A site built from strands and a neighbouring loop poses a mixed chemical problem. Its exposed backbone groups and charged side chains are comfortable in water, while its hydrophobic side chains favor burial, so a binder must cover one kind without stranding the other. The target here is a C2 domain-containing protein from unclassified Caudoviricetes, possibly a single domain of it, and the binder is a nanobody. All structures and binding outcomes below come from computation, and none has been measured.

Target sequence: MYVQAVLGKTVQNVNDNTKGANAPYFYEDIKMTQKRILYREVLTMDLEDCTLDEMLQKLNECKHQHPTEVLQIEFDCEFGGGYSGPDCMKICYYSEETDKEFTMRMNYEREKLEEKERKELGRLISAKKLNPANQQRLQELLEKYHNG

Starting nanobody: QVQLVESGGGLVQAGDSLRLSCAASGRTFSRYPMGWFRQALGKEREFVAVIIRPGGITYYTDSVKGRFTISRDNAKNTVYLQMNSLKPEDTAVYYCARPQRKNTDWDPNLIDKFYWGQGTQVTVSS

Residues are numbered sequentially along each chain, without an antibody numbering scheme. In the starting model, the nanobody's CDR3 loop lies along target Arg36 to Tyr39, and residues from both CDR2 and CDR3 meet target Tyr94. Each candidate is made from the best design so far, the incumbent, and compared with it.

Candidate 1 changes binder Pro54 to Asn, at a CDR2 position with no consistent target contact. The replacement is predicted to be neutral and is not kept. The pose shifts and binder Arg53 gains a hydrogen bond to the backbone of target Ile73, but Asn54 only grazes target Gln72, perhaps too lightly to matter.

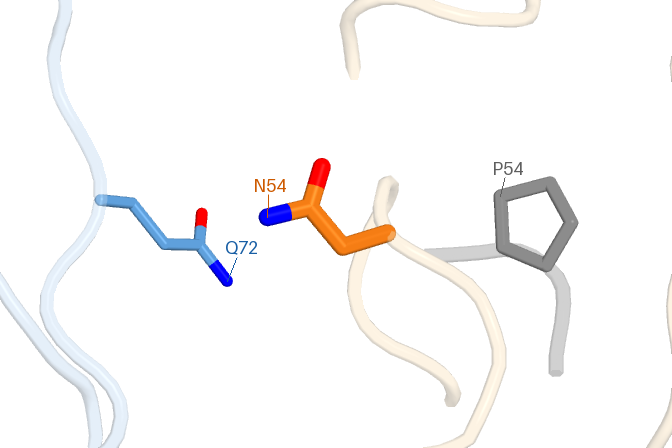
Pro54 to Asn near target Gln72, with the old binder laid onto the new pose, the old side chain gray, the new one orange and target residues blue. Each close-up shows one of several predicted models, with close polar atoms joined by dashes; the description keeps to bonds found in a majority of the models.

Candidate 2 combines Arg31 to Lys in CDR1 with Tyr59 to Lys in CDR2. Arg31 has no regular partner, whereas Tyr59 rests against target Ile37 and Tyr94 and hydrogen-bonds to the latter's backbone. Predicted binding is essentially unchanged, and the incumbent stays. Lys59 retains only the Ile37 contact, and Lys31 remains unengaged. In the shifted pose, binder Glu44 meets target Lys31, which may offset the missing contacts.

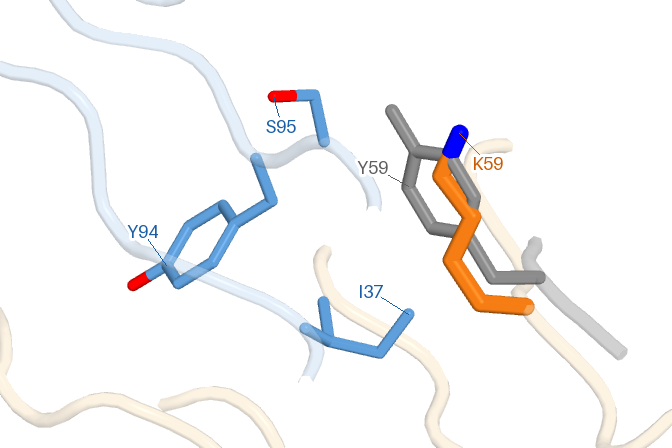
Tyr59 to Lys, with target Ile37, Tyr94 and Ser95.

Candidate 3 takes CDR3 Arg101, which lies against target Glu78, to Tyr. It is about equal by the score and is not adopted. The pose moves and the tyrosine settles against target Gly80, plausibly an even exchange of peripheral contacts.

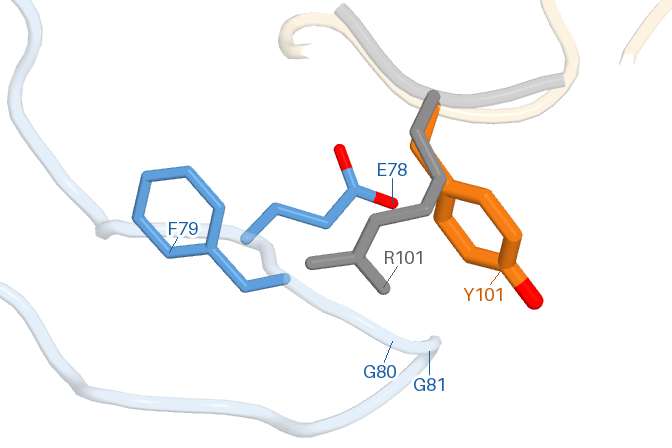
Arg101 to Tyr, with target Glu78, Phe79, Gly80 and Gly81.

Candidate 4 changes Asp105 to Met and Asp107 to Gln in CDR3. Asp105 touches target Leu38 and hydrogen-bonds to the backbone of target Tyr39, while Asp107 forms a salt bridge with target Arg36. Predicted affinity falls, and the model cannot place the binder reliably. The methionine side chain is a poor hydrogen-bond acceptor and glutamine has no charge, so either replacement could be responsible.

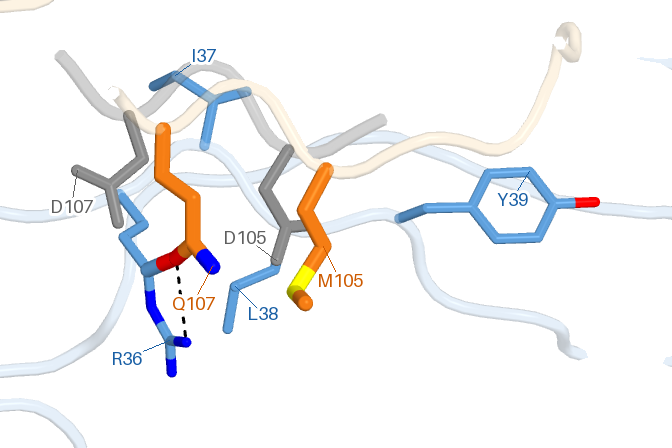
Asp105 to Met and Asp107 to Gln, with target Arg36 through Tyr39.

Candidate 5 pairs binder Arg101 to Trp with Trp106 to Asn. Arg101 contacts target Glu78, while Trp106 covers target Tyr94 and makes a backbone-to-backbone hydrogen bond with target Ile37. The result is a large predicted loss, with no dependable pose. A small polar residue at 106 probably covers Tyr94 poorly, although the bulk added at 101 may also contribute.

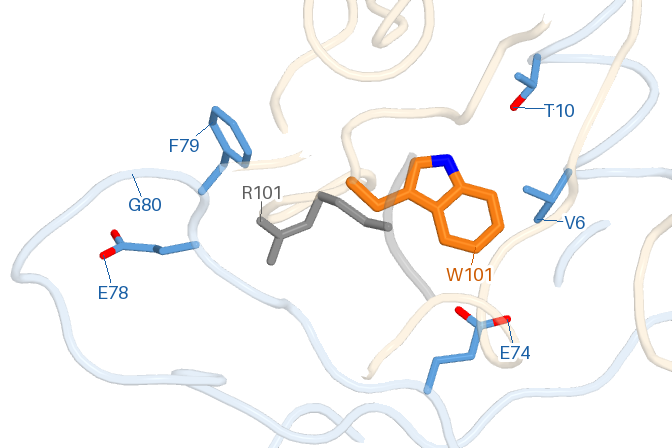
Arg101 to Trp, with target residues including Glu74, Glu78, Phe79 and Gly80.

Candidate 6 changes the unengaged binder Arg31 to Ile. Predicted affinity holds about level, and the starting design remains the incumbent. Despite a shift in pose, isoleucine finds no lasting partner either. Like the earlier lysine, it suggests that this position lies outside the working interface.

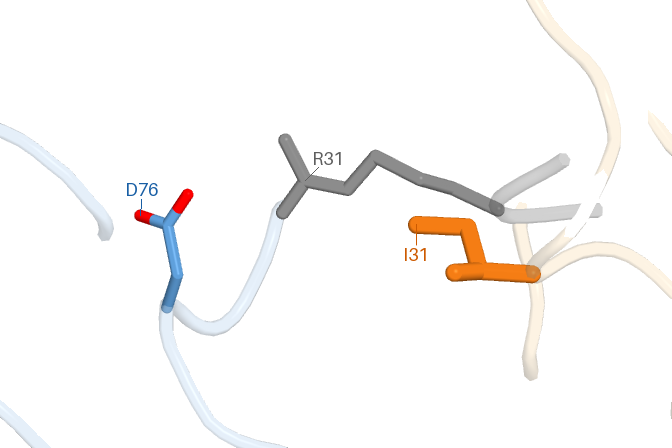
Arg31 to Ile, with target Asp76.

Candidate 7 carries binder Ile52 to Tyr and Asp107 to Gln. Ile52 sits against target Tyr94, and Asp107 pairs with target Arg36. Predicted binding is greatly reduced, and the binder's placement becomes uncertain. A larger ring at 52 may crowd Tyr94, but neither replacement is tested alone.

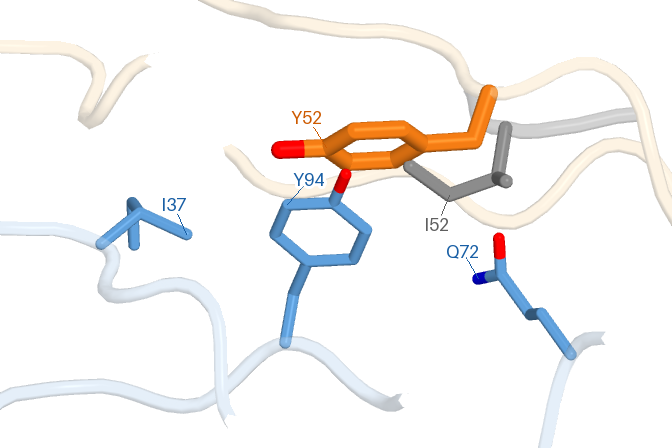
Ile52 to Tyr, with target Ile37, Gln72 and Tyr94.

Candidate 8 joins Arg53 to His in CDR2 with Trp106 to Ile in CDR3. Arg53 only brushes target Gln72, while Trp106 lies on target Tyr94 and bonds to the backbone of target Ile37. Predicted affinity rises, and both replacements pass into a new incumbent.

In the shifted pose, the His53 backbone hydrogen-bonds to Gln72. Ile106 preserves the tryptophan's interactions and adds packing against Ile37, and the backbone of binder Thr104 gains a hydrogen bond to Tyr94. Binder Tyr59 no longer packs against Tyr94, and Asp107 loses its salt bridge, which therefore appears dispensable. A compact hydrophobic residue at 106 may let CDR3 fit the strand more closely, but the credit belongs to the pair.

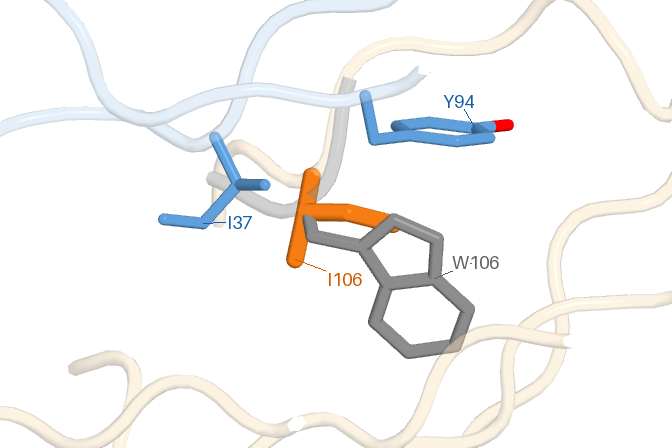
Trp106 to Ile, with target Ile37 and Tyr94.

Candidate 9 changes CDR3 Thr104, whose backbone bonds to target Tyr94, to Ser. This is predicted to be beneficial and is carried forward. Serine keeps that bond as the pose adjusts. Binder Asn103 gains contact with target Glu74 and a backbone hydrogen bond to Tyr94, and binder Pro108 meets target Gln34. In the framework, Phe47 gives up packing against target Gln34 and Ile37, and Thr61 loses its bond to Gln34. Removing a methyl group may free the loop to seat its neighbouring residues better.

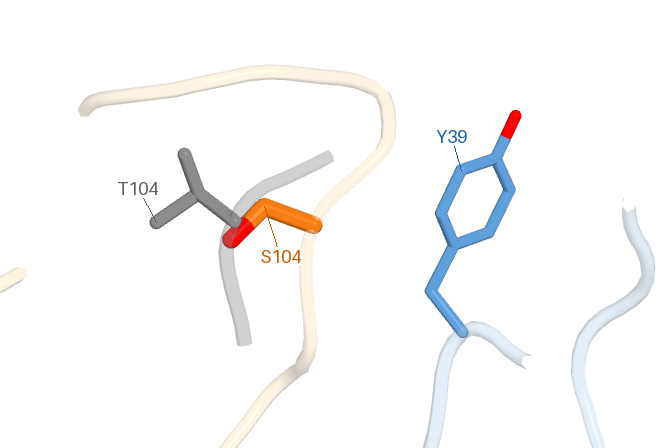
Thr104 to Ser, with target Tyr39.

Candidate 10 converts CDR1 Pro33, which scarcely reaches target Tyr94, to Phe. It is far inferior by the score. Phenylalanine does pack against Tyr94, and the framework contacts return, but those just gained by binder Asn103 and Pro108 disappear. The large ring probably makes its own contact at the expense of the CDR3 arrangement.

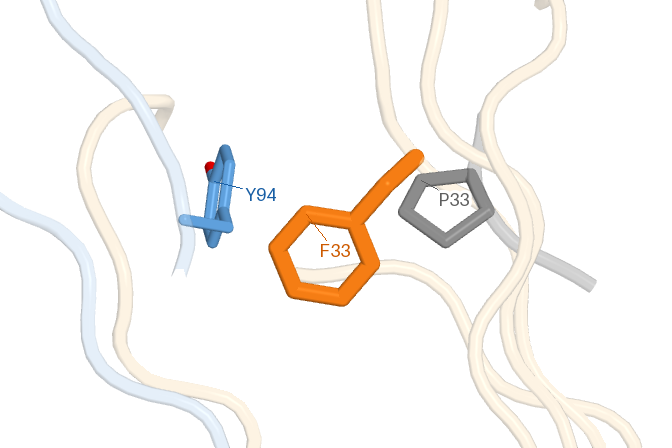
Pro33 to Phe, with target Tyr94.

Candidate 11 changes CDR3 Pro108, which rests on target Gln34, to Asp. Predicted affinity falls steeply, and no trustworthy pose emerges. Proline restricts backbone rotation and may hold this part of the loop in shape, a role that aspartate cannot fill even though the nearby target residues are basic.

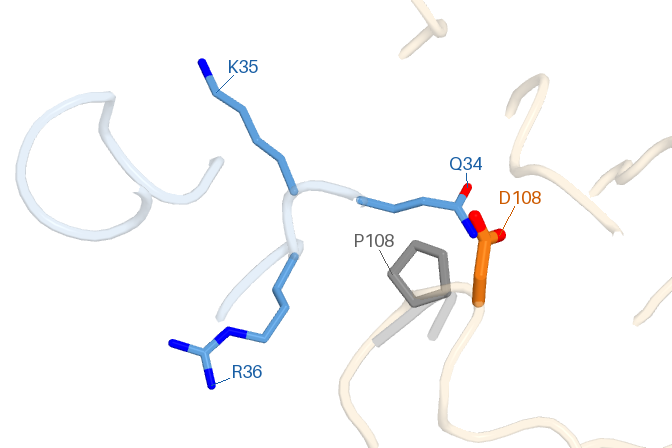
Pro108 to Asp, with the variant laid onto the earlier design's pose beside target Gln34, Lys35 and Arg36.

Candidate 12 takes CDR1 Tyr32 to Ile. This tyrosine hydrogen-bonds to target Glu78 in the starting design but has no persistent target contact in the incumbent. The replacement is predicted to be strongly deleterious. Isoleucine is also unengaged, yet the pose shifts: binder Pro33, Phe47 and Thr61 gain contacts while Asn103 and Pro108 lose them. Direct contacts at 32 do not explain the result; the tyrosine may support the binder's own loops.

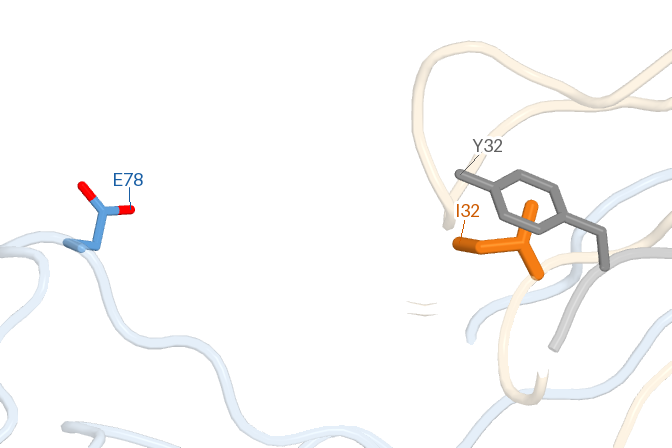
Tyr32 to Ile, with target Glu78.

Candidate 13 changes binder Asp105 to Gln, where the aspartate touches target Leu38 and bonds to the backbone of target Tyr39. The outcome is a predicted loss. Glutamine maintains the packing but lacks the hydrogen bond, suggesting that the short carboxylate has the reach and chemistry suited to this backbone group.

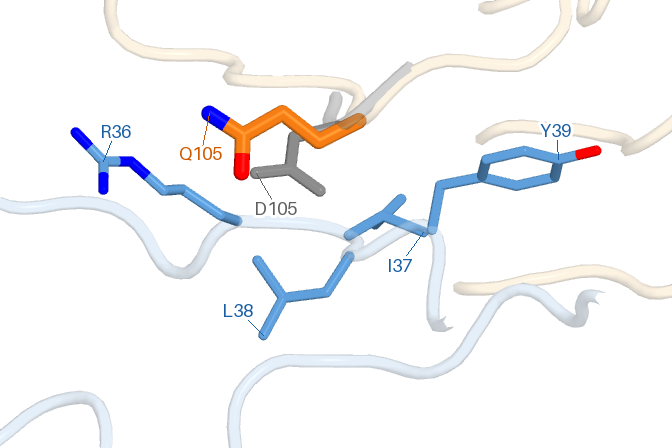
Asp105 to Gln, with target Arg36 through Tyr39.

Candidate 14 changes binder Pro108, the neighbour of target Gln34, to Gln. Predicted binding is sharply reduced. Glutamine bonds to the backbone of target Lys35 and touches target Ile37. However, binder Asn109 loses its contact with target Met32 and its bond to the Thr33 backbone, and binder Asn103 leaves target Glu74. Together with the aspartate result, this suggests that proline matters for how it positions the surrounding loop.

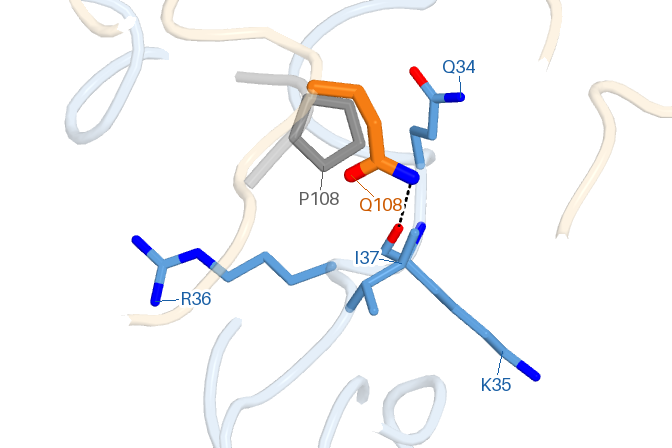
Pro108 to Gln, with target Gln34 through Ile37.

Candidate 15 changes binder Pro54 to Val. Though unengaged at the start, this proline lies against target Gln72 in the incumbent. There is a predicted gain, and the replacement is kept. Valine preserves the contact, while binder His53 gains packing against target Tyr94 and binder Asn103 gains a hydrogen bond to Gln72. Asparagine was neutral here in the starting design, so the benefit may depend on valine's nonpolar shape or on the intervening replacements, beyond simply removing proline.

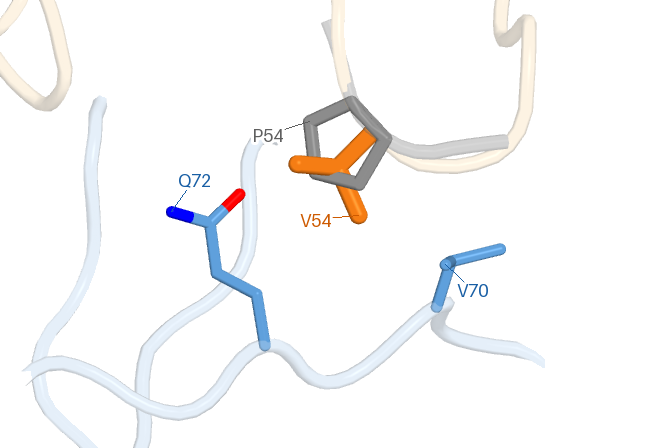
Pro54 to Val, with target Val70 and Gln72.

Candidate 16 takes binder Asp105, still against target Leu38 and bonded to the Tyr39 backbone, to Lys. A large predicted loss follows, and the pose is unresolved. The lysine side chain cannot accept a hydrogen bond, and its positive charge may also be unwelcome near target Arg36.

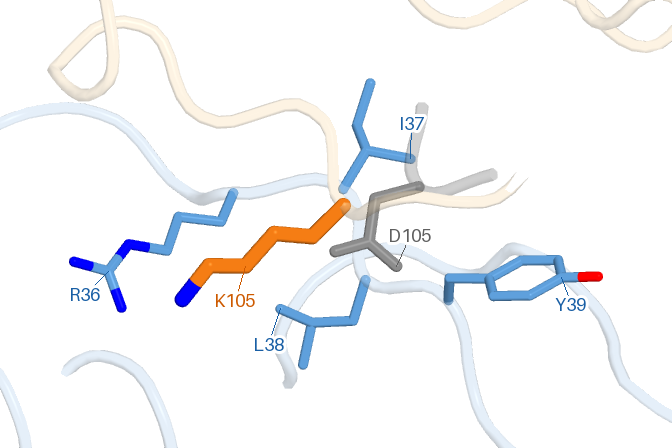
Asp105 to Lys, with target Arg36 through Tyr39.

The best design overall is candidate 15, which carries Arg53 to His, Pro54 to Val, Thr104 to Ser and Trp106 to Ile. It is far superior to the starting nanobody by the score, although its interface is modelled with only moderate confidence.

Final sequence: QVQLVESGGGLVQAGDSLRLSCAASGRTFSRYPMGWFRQALGKEREFVAVIIHVGGITYYTDSVKGRFTISRDNAKNTVYLQMNSLKPEDTAVYYCARPQRKNSDIDPNLIDKFYWGQGTQVTVSS

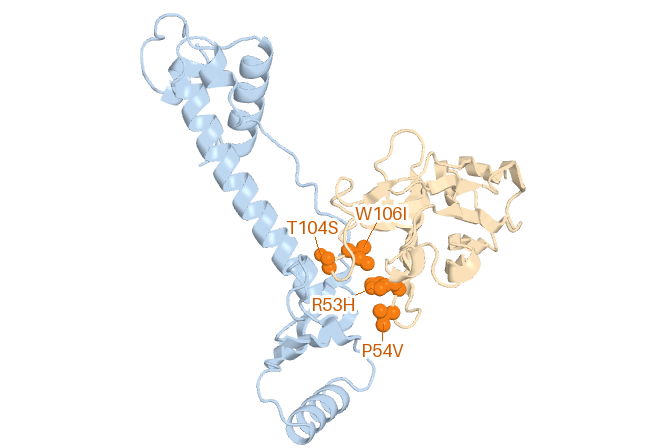
The final complex, with the target pale blue, the binder pale orange and the side chains that differ from the start as orange spheres.

The predictions favor a binder whose CDR3 follows the target strand from Ile37 to Tyr39. They prefer aspartate at binder position 105, to bond with the Tyr39 backbone, and a hydrophobic residue at 106, where isoleucine (tested together with His53) contacts both Ile37 and Tyr94 of the target. A small serine at 104 and a rigid proline at 108 appear to set the loop's shape. Binder Asn103 then reaches target Tyr39, Gln72, Glu74 and Tyr94, while binder Asn109 and Leu110 engage the target loop around Met32.

In CDR2, the favored design places Ile52 and His53 against target Tyr94, and the compact nonpolar Val54 and Ile57 against target Gln72 and Val70, respectively. Binder Phe47 and Tyr59 complete the cover over target Ile37, although position 59, like 31 and 101, tolerates some change in the starting design. The predictions disfavor longer or positive side chains at 105, polar replacements for Pro108, a bulky ring at 33 and isoleucine in place of Tyr32. Paired replacements also cast doubt on tyrosine at 52 and asparagine at 106. Throughout, a new contact is best judged by what happens to the rest of the modelled interface, especially CDR3.